# Fitting a nanobody to the TumE surface

How can a binder cover exposed hydrocarbon without stranding the charges beside it? That was the problem posed by the target, a toxin-antitoxin system TumE family protein from Thiothrix lacustris. Its site mixed leucines and a valine with lysines, aspartates and the polar backbone of a strand. Every structure and outcome that follows was computed by a predictive model, and none was measured.

The target: MAYNTMMKAKKLLDSKHAFDDGAIQQLVIWDLPKPVFGSQHHYKYSLYYGKNGERIVGYDNERGKGDHKHIHGQEYPYTFSGLDVLVRDFLDDVKRVKHER

The starting nanobody: QVQLVEYGGGSVQAGGYLRLSCVASGSTSNIFIMGWYRQAPGKERELVASITTSGFPYYADSVKGRFTISRDNAKNTVYLQMNSLKPEDTAVYYCAARGSGPYANTYWGQGTQVTVSS

The two are predicted to dock like this:
Amino acid sequence: MAYNTMMKAKKLLDSKHAFDDGAIQQLVIWDLPKPVFGSQHHYKYSLYYGKNGERIVGYDNERGKGDHKHIHGQEYPYTFSGLDVLVRDFLDDVKRVKHER
Amino acid sequence: QVQLVEYGGGSVQAGGYLRLSCVASGSTSNIFIMGWYRQAPGKERELVASITTSGFPYYADSVKGRFTISRDNAKNTVYLQMNSLKPEDTAVYYCAARGSGPYANTYWGQGTQVTVSS
């Protein structure tokens, strides 16, 4: 039972917040039994900030693409250095784009 | 290494409440997320609620609106307020903590029994 739990994907975080201006921020993190292809770690994540269905800030490591981020529709490579740094970097980018408005 | 100790389990009638706490000690500076899992007899251990060091909470659908997780970072303690308890909430509740590294281990407490009777 217990070791089989580590053989399956396990959700660590799924936090969603709606802002008064209609923006949505969602943080989803999974712990996987084996590394995601293209990443040097066992997490699969999708961190999202957007409005009206348009992604403004995104961090994800979809299969085959590795760790990367999206700012205003432009894609950049991202170097994963731990979950706390990941969340911090995402929130810093969200703060930056909110200040641009 | 991290040691986790749960407090606050017990027996209560349906509709009642309990508050669990979990105190982390040892090398706690690298903890990213703490939470509560539960396991009823014959069932798989399931995540009930979690909270990051930044305060982002998550709740399983079965407990949303009834349970509240909170954290005191200065005391390395996480709390689970369980309201409107139901017999199906009966389980052993385990505290868990995980670090932020790419291959961080999960640390587990020994568990505390929660029993909700009709």

Numbering runs sequentially along each chain, without an antibody scheme. Each trial was compared with the working design, the best up to that point.

## 1. Y58S

We began in CDR2, where Tyr58 lay against the target's Lys11 and Asp14. Serine was predicted to improve binding, and was kept. Ser58 touched target Leu13 and Asp14 and hydrogen-bonded to the Asp14 backbone, while the binder's Pro57 gained a backbone hydrogen bond to target Ser15. Removing the ring probably let CDR2 settle closer to the strand.

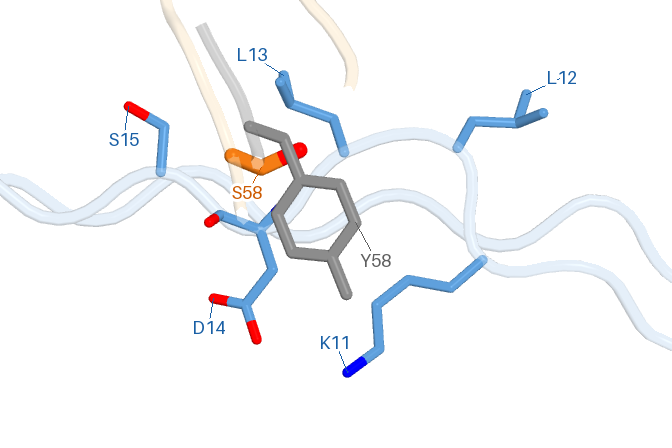
Y58S beside target Lys11 to Ser15, with the old side chain gray, the new one orange and target residues blue. Each close-up shows one of several predicted models, with close polar atoms joined by dashes; the discussion ignores those that don't recur across predictions.

## 2. S100Y and Y103D

In CDR3, Ser100 hydrogen-bonded to the target's Asp84 and Leu83 backbone, and Tyr103 rested on target His41 and His42. The pair of substitutions scored far below the working design. The model could not place the variant with confidence. Tyrosine may have been too large for the serine's spot, though the aspartate could also have been responsible.

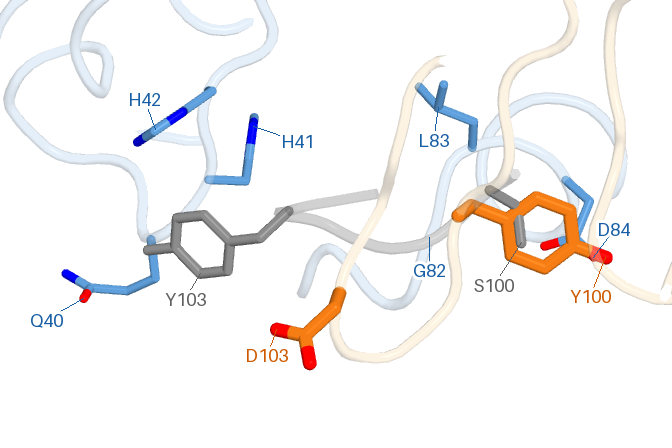
S100Y and Y103D overlaid on the earlier pose, near target His41, His42, Leu83 and Asp84.

## 3. F32E and I33D

Next, two CDR1 residues became acids. Phe32 had covered the target's Ile29, Leu83, Asp84 and Val87, and Ile33 its Leu12 and Leu13. The change was predicted to be strongly deleterious, and no reliable complex emerged. Burying carboxylates against leucines, with Asp84 nearby, would plausibly cost more than the interface could repay.

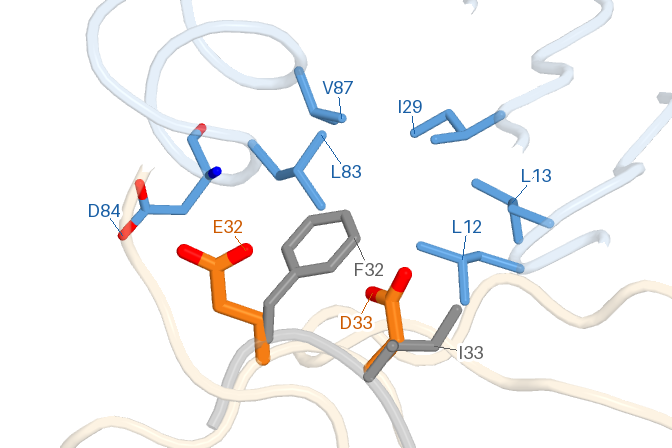
F32E and I33D overlaid on the earlier pose, among target Leu12, Leu13, Leu83, Asp84 and Val87.

## 4. S58R and R98Y

Ser58 held the backbone of target Asp14, while Arg98 in CDR3 formed a salt bridge with target Asp31, hydrogen-bonded to Tyr43 and touched Leu12. This variant ranked far worse, and its placement was uncertain. Arginine may have restored the bulk removed from position 58, or the rigid ring may have fitted poorly at 98.

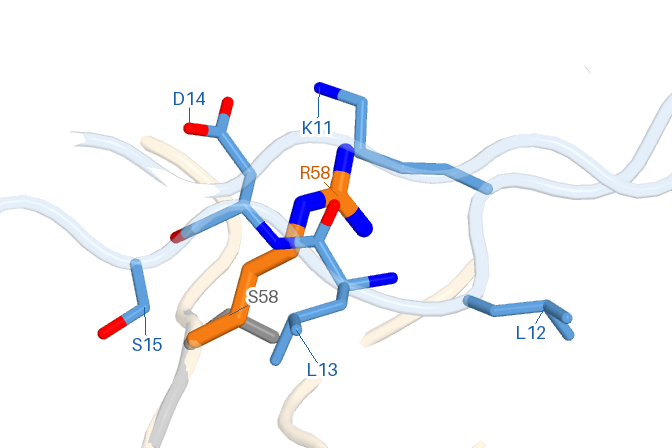
S58R overlaid on the earlier pose, along target Lys11 to Ser15.

## 5. R98V

Now Arg98 alone was replaced, removing the side chain that reached the target's Asp31, Tyr43 and Leu12. The result scored far above the working design and took its place. Val98 retained only the Leu12 contact. The binder's Pro102 gained packing on target Phe80 and Ser81, although some CDR1 and CDR2 contacts disappeared.

Why would losing a salt bridge help? An arginine must shed water and give up flexibility to enter an interface, and here a compact hydrophobic group beside Leu12 was probably the better bargain.

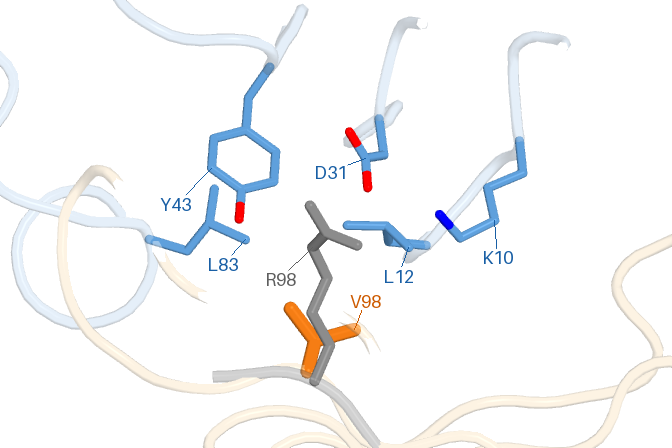
R98V near target Leu12, Asp31 and Tyr43.

## 6. F32L

Phe32, which sat on the target's helix at Leu83, Asp84 and Val87, became leucine. This was predicted to impair binding severely. Leu32 missed Val87, and the binder also lost the hydrogen bond from Ser100 to target Asp84 and the Pro102 contact with target Ser81. A branched side chain may have fitted this surface less well than a flat ring.

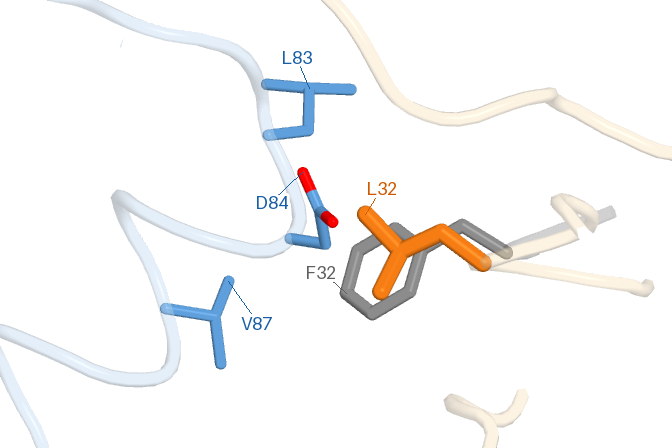
F32L against target Leu83, Asp84 and Val87.

## 7. F32L and V98S

The same substitution of Phe32 on the target's helix was paired with serine in place of Val98, which touched target Leu12. The combination ranked far worse than the working design. Ser98 still reached Leu12, and Leu32 again missed Val87. Since F32L alone had produced a large drop, we learned little about the serine.

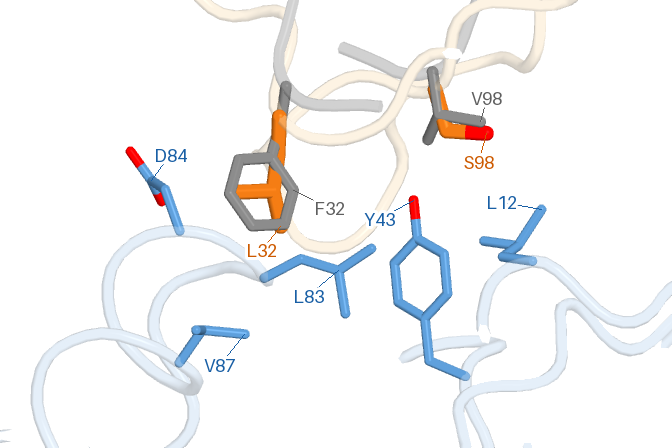
F32L and V98S with target Leu12, Tyr43, Leu83, Asp84 and Val87.

## 8. F32Y and T106L

Here Phe32 gained a hydroxyl above target Leu83, Asp84 and Val87, and Thr106, a CDR3 residue touching target Lys10, became leucine. Together they were predicted to be neutral, and neither was adopted. Leu106 kept the Lys10 contact, and Tyr32 touched Leu83 and Asp84. Val87 was lost again, suggesting that this contact alone did not explain leucine's penalty at 32.

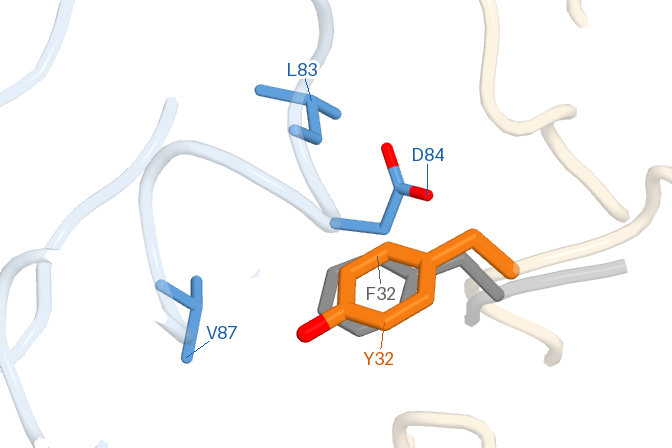
F32Y against target Leu83, Asp84 and Val87.

## 9. I33W and S58Y

Ile33 only grazed the target's Leu12 and Leu83, while Ser58 lay along its Leu13 to Ser15 and bonded to the Asp14 backbone. With both made aromatic, the design scored far below the working design. Trp33 hydrogen-bonded to the Leu12 backbone, but Tyr58 merely touched Asp14, and the backbone bonds to Asp14 and Ser15 vanished. This looked like the first trial in reverse, although the tryptophan may have contributed.

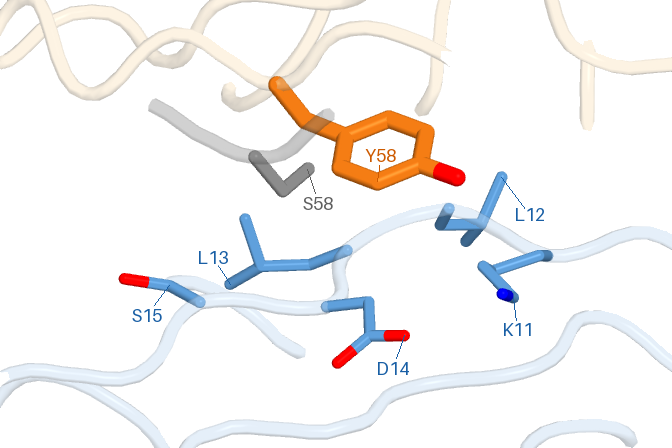
S58Y along target Lys11 to Ser15.

## 10. T52I and A104S

Thr52 in CDR2 contacted target Leu13, and Ala104 in CDR3 made a backbone hydrogen bond to target Tyr43. The two substitutions were predicted to be beneficial, and both were carried forward. Ile52 stayed on Leu13, while Ser104 made backbone bonds to target His42 and Tyr43 and a further hydrogen bond to Tyr43. Better hydrophobic matching, the added polar contacts or both could have produced the gain.

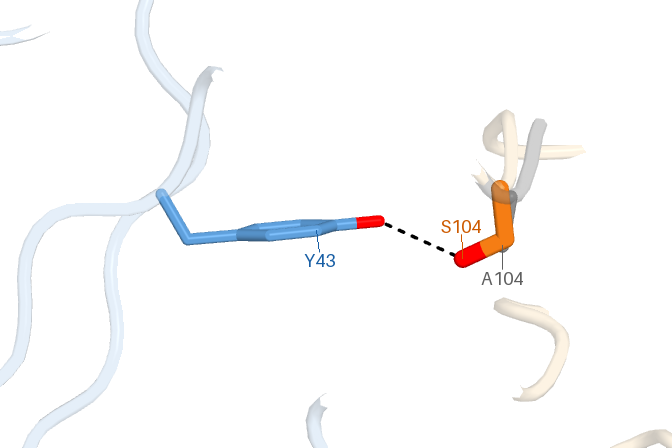
A104S beside target Tyr43.

## 11. G101M and Y103T

In CDR3, Gly101 skimmed target Ser81 to Asp84, and Tyr103 hydrogen-bonded to the backbone of target Gln40. The variant ranked level with the working design, which stayed. Met101 only brushed target Tyr43 and Gly82, and Thr103 hardly reached His42. Both positions probably lay at the interface's edge. The binder's Ser100 traded its bond to target Asp84 for a backbone bond with Leu83.

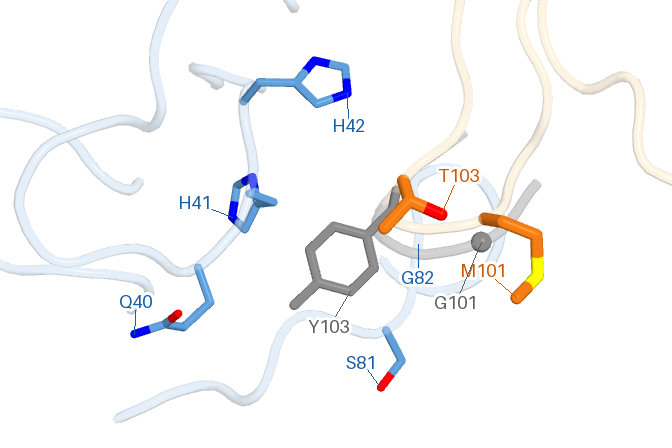
G101M and Y103T near target Gln40, His42, Ser81 and Gly82.

## 12. V98Y and Y103F

Val98 by now touched target Leu12 and Tyr43, and Tyr103 still bonded to the target's Gln40 backbone. These substitutions were predicted to impair binding greatly. Tyr98 kept only Leu12, Phe103 made glancing contacts, and the binder's Ser100 and Ser104 each lost a hydrogen bond. Because Tyr103 had seemed dispensable in the previous trial, bulk at 98 was the likelier cause.

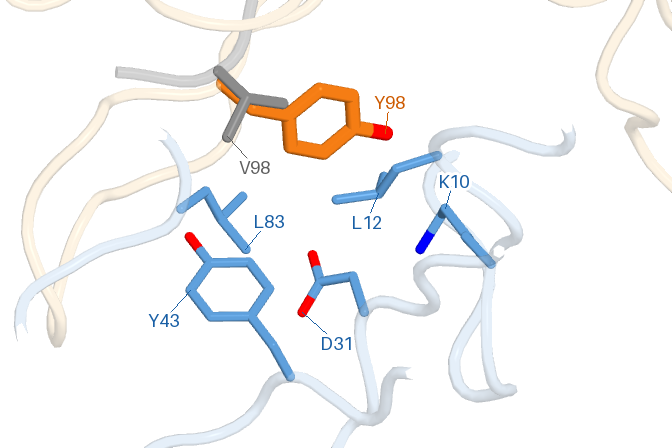
V98Y near target Leu12, Asp31 and Tyr43.

## 13. S50E and S100L

Two serines changed together: Ser50 in CDR2, hydrogen-bonded to the target's Leu12 backbone, and Ser100, bonded to its Asp84. The design ranked far worse, with no dependable binding geometry. Glutamate cannot ordinarily donate a hydrogen bond and leucine has no polar side-chain group, so either serine's role could have gone unfilled.

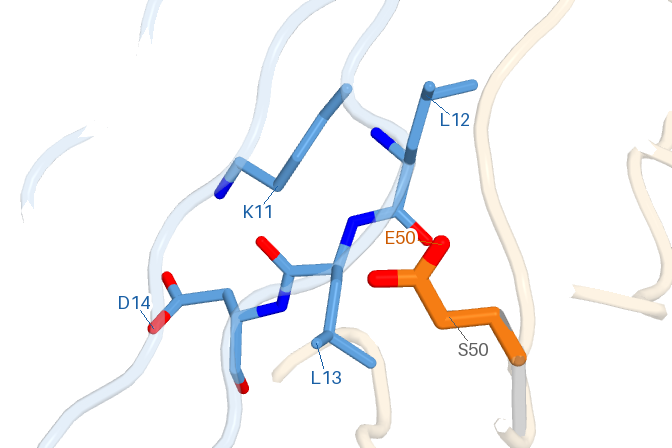
S50E overlaid on the earlier pose, beside target Lys11 to Asp14.

## 14. S50R and S100D

The same serines, partners of target Leu12 and Asp84, next became arginine and aspartate. This was predicted to be highly deleterious, and the model again settled on no convincing arrangement. Arg50 may have been too long to fit against the strand, and Asp100 would have faced a like charge.

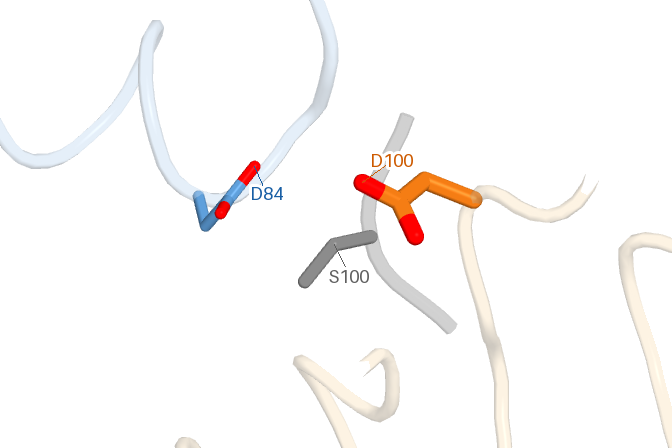
S100D overlaid on the earlier pose, facing target Asp84.

## 15. F32K

Lysine replaced Phe32 over the target's Leu83, Asp84 and Val87. The predicted effect was neutral, so phenylalanine remained. Lys32 left the two hydrophobic residues and formed a salt bridge with Asp84, while the binder's Ile52 and Phe56 picked up contacts. These gains apparently offset the lost packing and two lost hydrogen bonds.

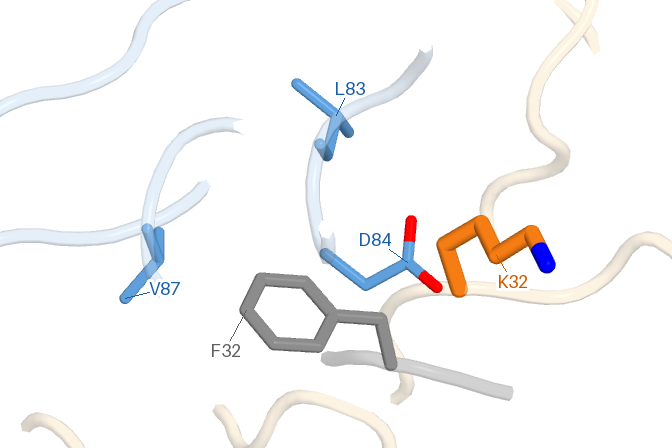
F32K beside target Leu83, Asp84 and Val87.

## 16. S54E and P57T

In CDR2, Ser54 had no consistent partner, and Pro57 made a backbone hydrogen bond to target Ser15. The variant scored above the working design and replaced it. Glu54 only grazed target Val87 and Leu91, Thr57 preserved the Ser15 bond, and the binder's Ser104 lost one bond to target Tyr43. The contacts did not explain the improvement, though removing proline may have relaxed the backbone.

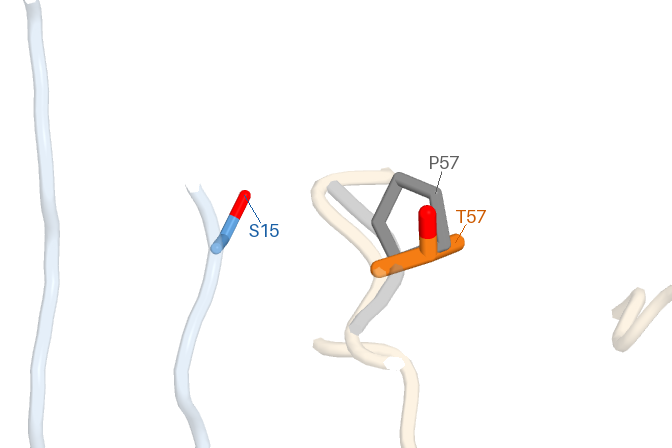
P57T beside target Ser15.

## 17. F56L

Phe56 in CDR2 rested on the target's Leu27 and Leu91. With leucine there, the design ranked about the same, and the substitution was not kept. Leu56 reached both partners, suggesting that this patch needed hydrophobic cover more than an aromatic ring.

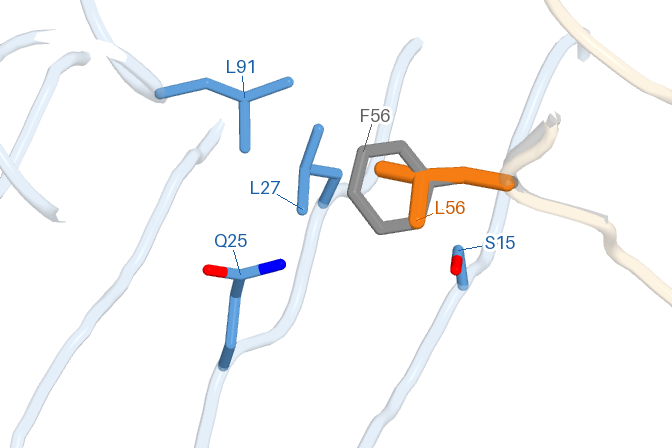
F56L near target Ser15, Gln25, Leu27 and Leu91.

## 18. S58D

Ser58, touching target Leu13 and bonded to the Asp14 backbone, became aspartate. This was predicted to be neutral, and serine stayed. Asp58 preserved those contacts and added a salt bridge with target Lys11. A short side chain seemed to suffice, with the ion pair perhaps only repaying its cost in lost hydration.

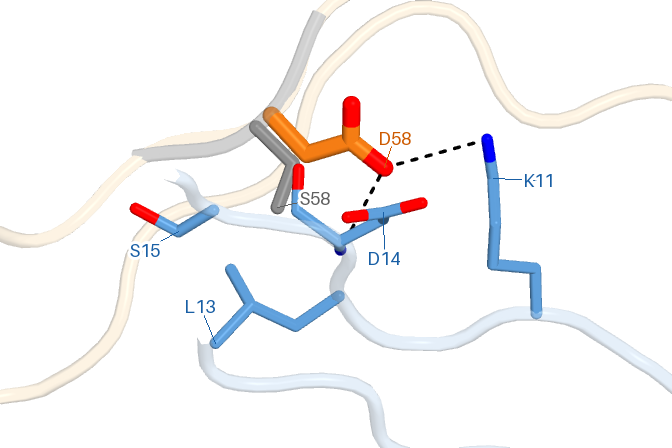
S58D with target Lys11, Leu13, Asp14 and Ser15.

## 19. F32M

Methionine took the place of Phe32 on target Leu83, Asp84 and Val87. It scored below the working design and was dropped. Met32 touched all three residues, although the binder's Ser100 lost its bond to Asp84. That bond had also disappeared in neutral variants, so the likelier explanation was that a flexible chain packed less snugly than the ring, with no salt bridge to compensate.

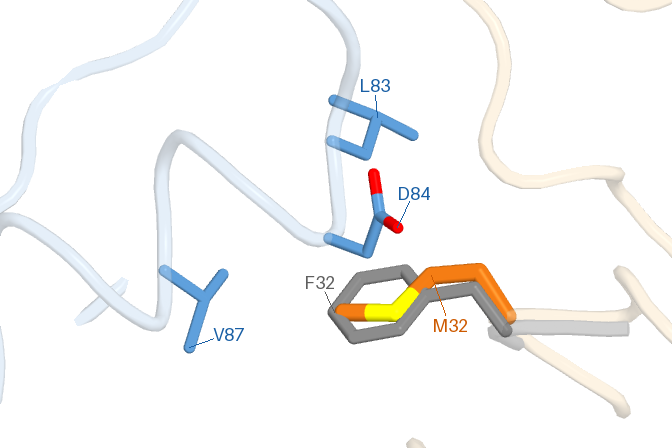
F32M against target Leu83, Asp84 and Val87.

## What the predictions favored

The best design came from trial 16 and carried T52I, S54E, P57T, Y58S, R98V and A104S. It ranked far better than the start, and its interface was predicted with confidence.

Its sequence: QVQLVEYGGGSVQAGGYLRLSCVASGSTSNIFIMGWYRQAPGKERELVASIITEGFTSYADSVKGRFTISRDNAKNTVYLQMNSLKPEDTAVYYCAAVGSGPYSNTYWGQGTQVTVSS

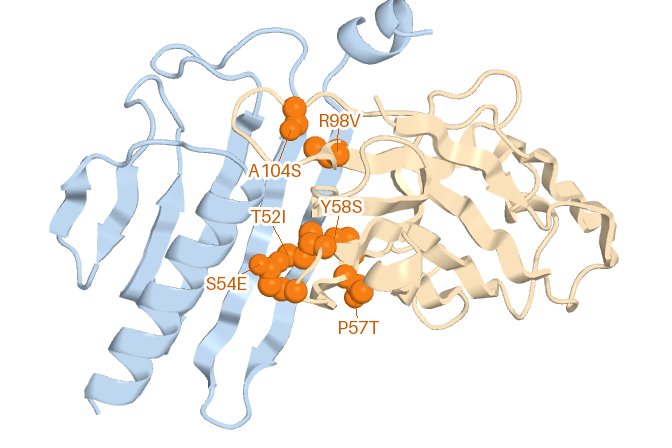
The final complex, with the target pale blue, the binder pale orange and side chains differing from the start as orange spheres.

Along the target's strand, the predictions favored a close approach to the backbone: Ser50 bonded to Leu12, Thr57 to Ser15, and a short residue at 58, serine or aspartate, to Asp14. The nanobody's framework extended this surface, with Tyr37, Leu47 and Trp108 on target Lys10 and Lys11, and Glu44 paired with target Lys8.

Over the target's leucines, they favored hydrophobic side chains of fitting size: Val98 and Ile33 on Leu12, Ile52 on Leu13, and phenylalanine or leucine at 56 on Leu27 and Leu91. On the helix, nothing tried at binder position 32 surpassed phenylalanine, though lysine matched it, as did tyrosine alongside T106L. CDR3 completed the interface with Ser100 at target Asp84, Pro102 on Phe80 and Ser104 at His42 and Tyr43.

The clearest things to avoid were leucine or methionine at 32, tyrosine at 58 and arginine at 98. Paired substitutions also argued against tyrosine at 98, acids at 32 and 33, and larger or charged replacements for Ser50 and Ser100. On this target, the predictions favored close fit and backbone hydrogen bonds over additional salt bridges.